The target is a STAS/SEC14 domain-containing protein from Thalassovita, and the sequence used here may represent a single domain of it. Its binding site consists mainly of helices and neighboring loops, with a small contribution from strands. The binder is a nanobody (VHH) of 115 residues. All structures and all changes in binding described here are computed, and none has been checked by experiment.

Target sequence: MTVSFKILAKEDIVYFRYSGHIRAGETKALLAELTVDPDYHPKLQQLADFTEVISVELDYAKAMQAMRTTLAELKQVDYPPTPIYLAPTDVAMSFAKMICHLWDGLPMPQPIICETTDEALRFLDDPDGTLRQVISSPLLH

Starting nanobody: EVQLVESGGGLVQTGDSLRLSCAASGSNIGIFDLAWFRQAPGKQRELVARVFIDGSTNYADFAKVRFTISRDTAKQTVYLQMSSLRPEDTAVYYCAVVSIFAKYWGQGTQVTVSS

Residues are numbered sequentially along each chain, not by an antibody scheme, and mutations always refer to the nanobody. In the starting model, CDR1 lies against target Leu74 and Gln76, CDR2 and the framework gather around target Val36, and CDR3 reaches both regions.

Design 1, p.Phe32Arg + p.Val98Tyr + p.Lys103Met, is predicted to bind far worse than the starting nanobody. Originally, Phe32 in CDR1 rests on target Leu74 and Val98 in CDR3 on target Val36, while Lys103 hydrogen-bonds to the target backbone at Thr35, Asp37 and Tyr40. Methionine cannot donate those bonds, arginine brings charge to a nonpolar contact, and tyrosine needs more room than valine. Any of these could matter, but the variant cannot be placed reliably on the target.

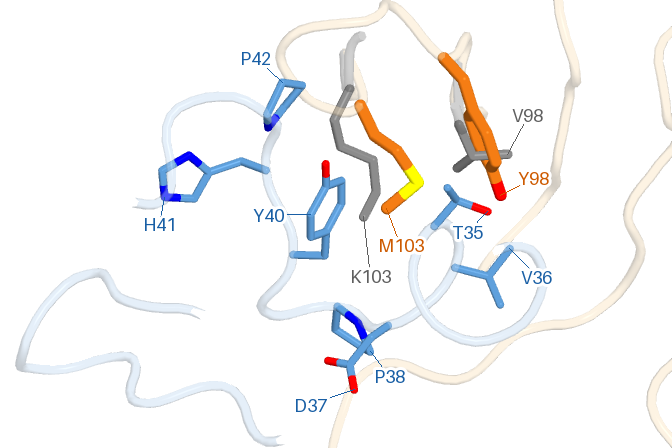
Mutations p.Lys103Met and p.Val98Tyr are laid onto the earlier pose near target Thr35 to Pro42, with old side chains in gray, new ones in orange and target residues in blue. In every panel, a dashed line is a polar contact in that particular model; the text counts only contacts that most of the models share.

Design 2 introduces p.Arg50Asp + p.Phe101Lys and is computed to be strongly unfavorable, so the starting sequence is kept. Arg50 in CDR2 had bonded to the backbone of target Ala32, and Phe101 in CDR3 had sat among target Leu71, Leu74 and Met108. No dependable binding geometry emerges, plausibly because aspartate cannot replace the hydrogen-bond donor and lysine is costly to bury in a hydrophobic patch.

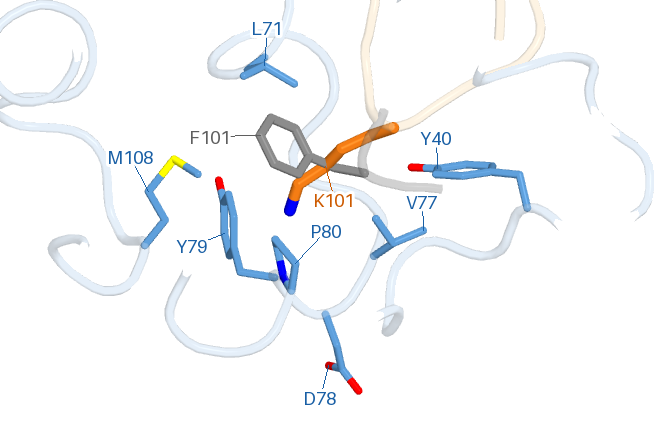
Mutation p.Phe101Lys is shown with target residues including Leu71, Val77 and Met108.

Design 3 carries p.Ile100Phe, and its predicted affinity is higher. Isoleucine at this CDR3 position touches target Leu31 and Met67; phenylalanine contacts target Leu31, Leu34, Tyr40 and Gln46 and preserves the backbone hydrogen bond to Tyr40. The broad ring appears to fill this largely hydrophobic pocket more completely. Nearby contacts also rearrange, with binder Phe32 moving from target Leu74 to Glu73 and Gln76. This becomes the best design so far.

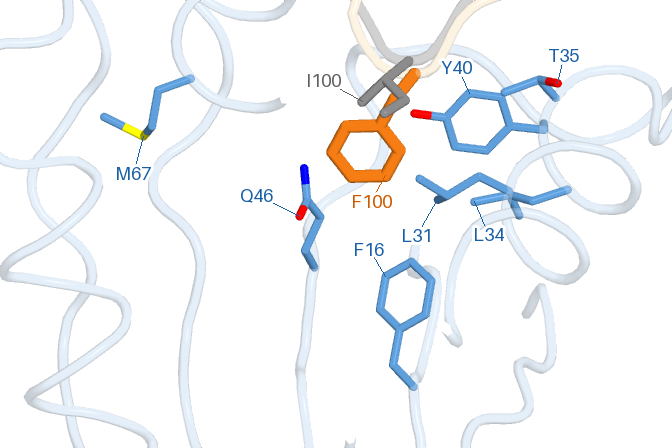
Mutation p.Ile100Phe is shown with target residues including Leu31, Leu34, Tyr40 and Gln46.

Design 4 adds p.Ile53Arg + p.Ala102Ser, a pair that is expected to help. In CDR2, Ile53 only grazes target Thr69, whereas arginine forms a salt bridge with target Glu73. In CDR3, Ala102 already bonds to Glu73 through its backbone, and serine keeps a hydrogen bond there while offering a hydroxyl. Better pairing of the carboxylate is a likely explanation, although the two contributions cannot be separated. Both mutations are carried forward.

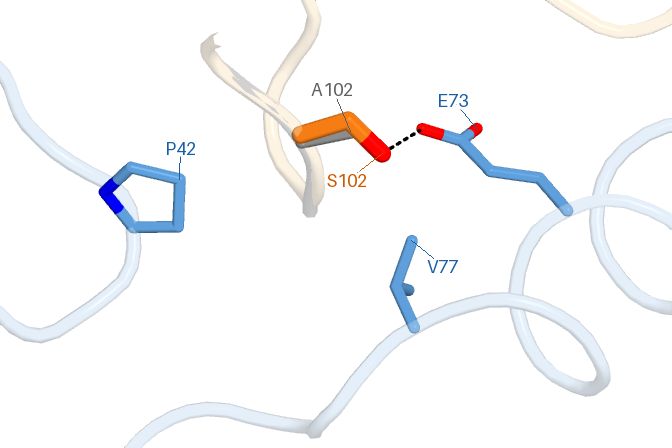
Mutation p.Ala102Ser appears beside target Pro42, Glu73 and Val77.

Design 5, p.Arg53Ile + p.Val98Leu, is predicted to bind worse than the best design so far. Leu98 settles against target Thr35, which valine only brushes, but the reversion at position 53 removes the salt bridge to target Glu73. The added packing apparently fails to make up for that loss, and neither mutation is kept.

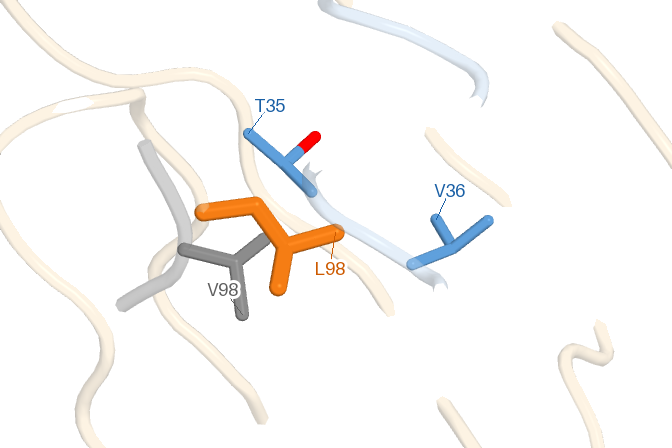
Mutation p.Val98Leu appears beside target Thr35 and Val36.

Design 6 combines p.Phe32Leu + p.Phe100Trp + p.Phe101Asn and is predicted to be severely damaging. Beforehand, the binder's Phe32 lies on target Glu73, Phe100 occupies its pocket, and Phe101 meets target Thr70, Leu74 and Pro80. The variant has no trustworthy pose. Tryptophan may be too large for the pocket and asparagine too polar for its surroundings, but no single mutation can be blamed.

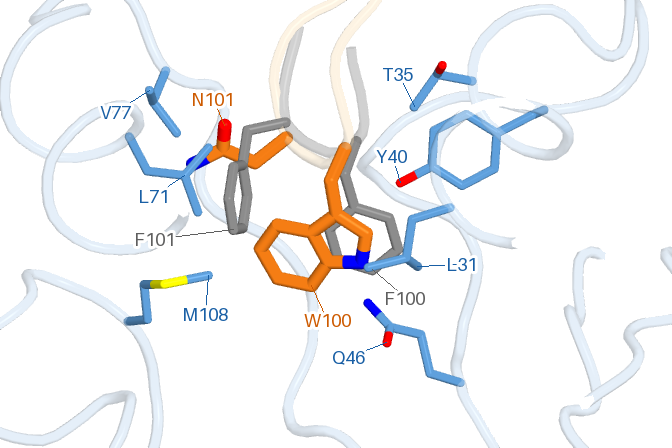
Mutations p.Phe100Trp and p.Phe101Asn are drawn with target residues including Leu31, Tyr40, Leu71 and Met108.

Design 7, p.Gly30Asp, is predicted to be tolerated, with essentially no change in binding. Neither residue at this CDR1 position makes a lasting contact with the target, which probably explains why the added charge matters so little. Binder Arg50 loses its contact with target Val36 at no evident cost. The mutation is not retained.

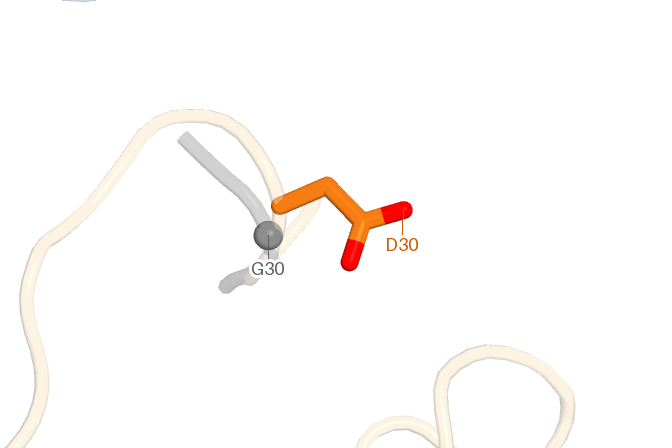
Mutation p.Gly30Asp is shown with no target residue close enough to be drawn.

With p.Arg53Ser + p.Val98Ile + p.Phe100Val, design 8 has a much lower predicted affinity. Ser53 gives up the salt bridge to target Glu73, and Val100 retains target Leu31 and the backbone bond but no longer packs against target Leu34, Tyr40 or Gln46. Ile98 remains as peripheral as valine. An underfilled pocket and the lost charge pair probably outweigh a salt bridge gained between binder Asp54 and target Lys28.

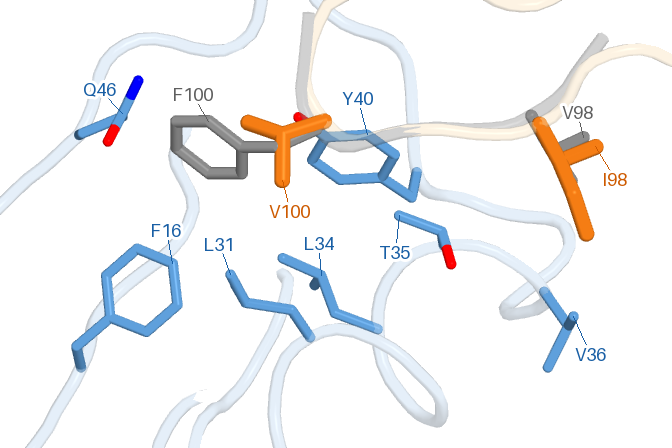
Mutations p.Phe100Val and p.Val98Ile are drawn with target residues including Leu31, Leu34, Val36 and Tyr40.

Design 9, p.Ser27Val + p.Ser102Asn, is expected to hurt binding. Ser27 in CDR1 hydrogen-bonds to target Gln76, and Ser102 to target Glu73. Valine makes no stable contact, while asparagine only skims target Pro42, Leu74 and Gln76 to Asp78. Small hydroxyl side chains seem to suit these positions, although the pair does not reveal which loss matters more.

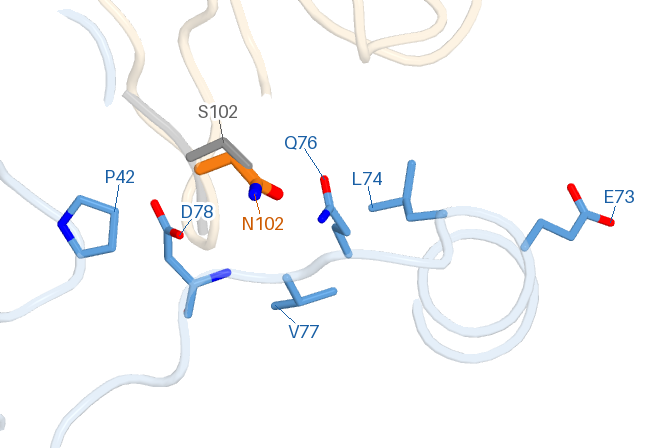
Mutation p.Ser102Asn is shown with target residues including Pro42, Glu73, Leu74 and Gln76.

Design 10, p.Phe32Tyr + p.Leu34Asn + p.Ser56Thr, is computed to be favorable. Tyr32 lies against target Glu73 just as phenylalanine did, and binder positions 34 in CDR1 and 56 in CDR2 have no persistent target contact before or after. Elsewhere, binder Ile31 gains a contact with Glu73 and binder Arg50 loses one with target Val36. These small differences do not clearly explain the gain. All three mutations enter the best design so far.

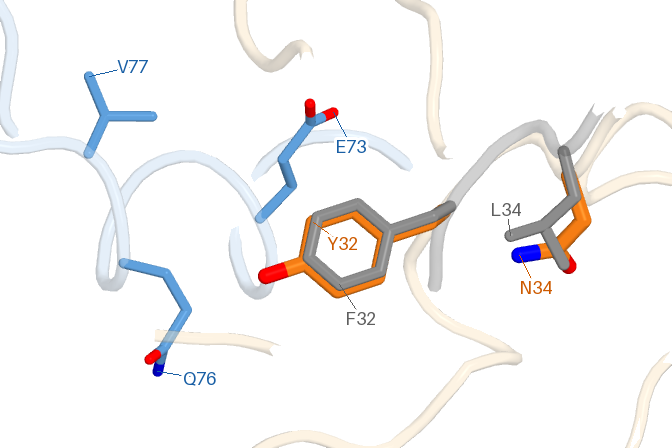
Mutations p.Phe32Tyr and p.Leu34Asn are drawn with target Glu73, Gln76 and Val77.

Design 11 makes the single mutation p.Ile31Leu, and predicted affinity is lower. Isoleucine in CDR1 spans target Ala72 and Glu73, whereas leucine keeps only Ala72; binder Arg50 also loses its hydrogen bond to target Thr35. Because the two side chains are isomers, the preference probably reflects shape, with branching near the backbone fitting this helix surface better.

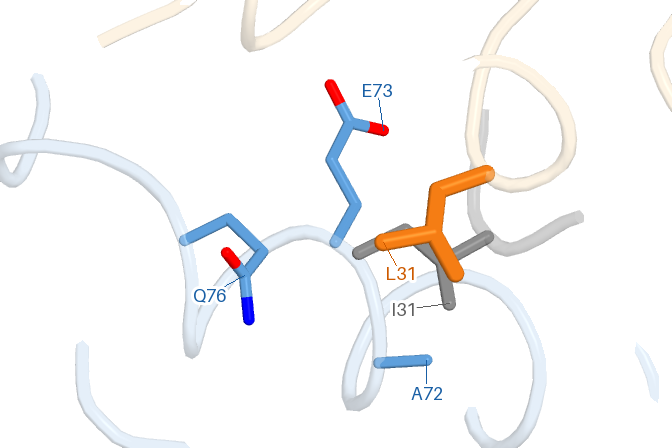
Mutation p.Ile31Leu appears beside target Ala72, Glu73 and Gln76.

Design 12, p.Phe101Thr, is predicted to bind far worse. In the best design so far, the ring lies among target Thr70, Glu73, Leu74, Trp103 and Met108. Threonine instead touches target Val77 and Met108 and forms a backbone-to-backbone hydrogen bond with target Asp78. The nanobody shifts, moving its Ile31 and Tyr32 off target Glu73 and onto Leu74. This suggests that the ring both buries hydrophobic surface and holds CDR1 in register.

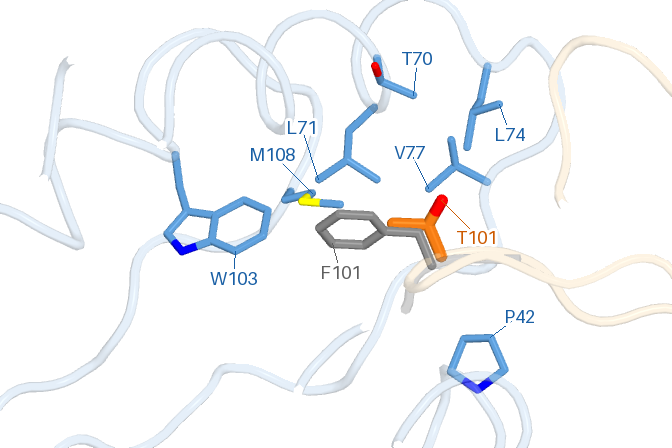
Mutation p.Phe101Thr is shown with target residues including Thr70, Leu74, Trp103 and Met108.

Design 13, p.Ser99Arg + p.Phe100Ile, is computed to be highly unfavorable. It removes the CDR3 serine that hydrogen-bonds to target Glu73 along with the ring in the neighboring pocket, and the model finds no convincing placement. Although arginine could in principle pair with glutamate, it may be too long for this position.

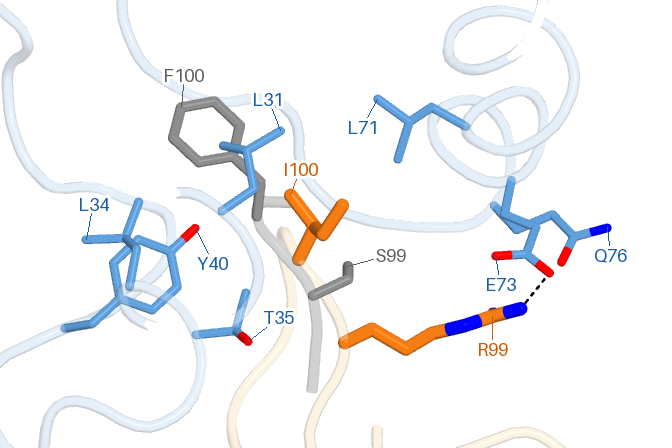
Mutations p.Phe100Ile and p.Ser99Arg are drawn with target residues including Leu31, Tyr40 and Glu73.

Design 14, p.Val98Gly + p.Phe100Ile, is expected to hurt greatly. Val98 makes only a glancing contact with target Thr35, but glycine may loosen CDR3 just as the pocket loses its aromatic occupant. Again, the complex cannot be modeled with confidence. Since Ile100 supports a defined pose in the starting nanobody, that reversion may not be the whole explanation.

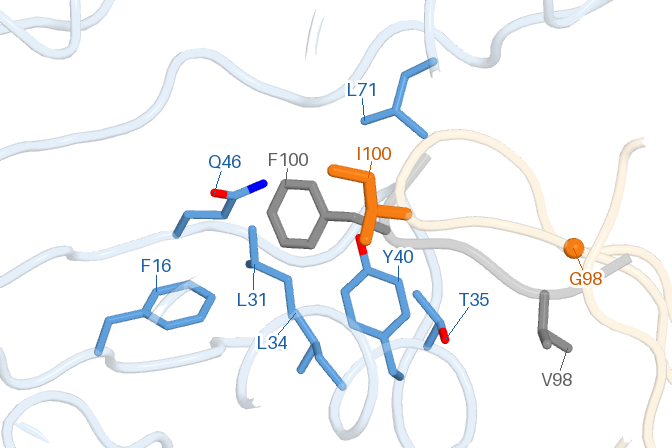
Mutations p.Phe100Ile and p.Val98Gly are drawn with target residues including Leu31, Leu34, Thr35 and Tyr40.

Design 15, p.Ser99Leu, is predicted to be damaging. Leucine trades the hydrogen bond to target Glu73 for nonpolar contact with target Leu74. The binder moves as well, its Ile31 leaving target Ala72 and its Tyr32 leaving Glu73 as both meet Leu74. The serine's polar contact thus seems more valuable than extra hydrophobic packing, and Ser99 stays.

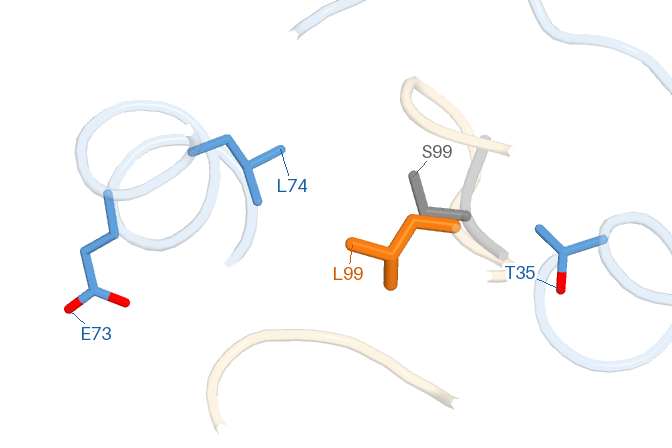
Mutation p.Ser99Leu appears beside target Thr35, Glu73 and Leu74.

The best design overall is design 10, which differs from the start by p.Phe32Tyr + p.Leu34Asn + p.Ile53Arg + p.Ser56Thr + p.Ile100Phe + p.Ala102Ser. It is predicted to bind far better than the starting nanobody, with moderate confidence in the modeled interface.

Its sequence is: EVQLVESGGGLVQTGDSLRLSCAASGSNIGIYDNAWFRQAPGKQRELVARVFRDGTTNYADFAKVRFTISRDTAKQTVYLQMSSLRPEDTAVYYCAVVSFFSKYWGQGTQVTVSS

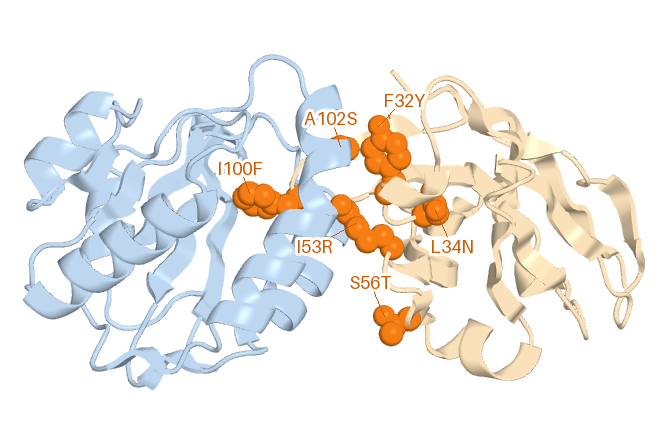
The whole complex shows the target in pale blue and the nanobody in pale orange, with side chains that differ from the start as orange spheres.

Against this target, the predictions favor two adjacent phenylalanines in CDR3: Phe100 in the pocket of target Leu31, Leu34, Tyr40 and Gln46, and Phe101 against target Leu74, Trp103 and Met108. They also favor surrounding target Glu73 with a positive charge at binder position 53, small hydroxyl side chains at 99 and 102, isoleucine at 31 and an aromatic ring at 32. Single mutations support the preferences at 31, 99, 100 and 101; the others are inferred from combinations. Hydrogen bonds from binder Ser27, Arg50 and Lys103 to target Gln76, Ala32 and Tyr40, respectively, also appear worth preserving. The models argue against smaller or polar replacements for either phenylalanine, against bulky residues at 99, and against exchanging the polar partners of Glu73 for hydrophobic side chains.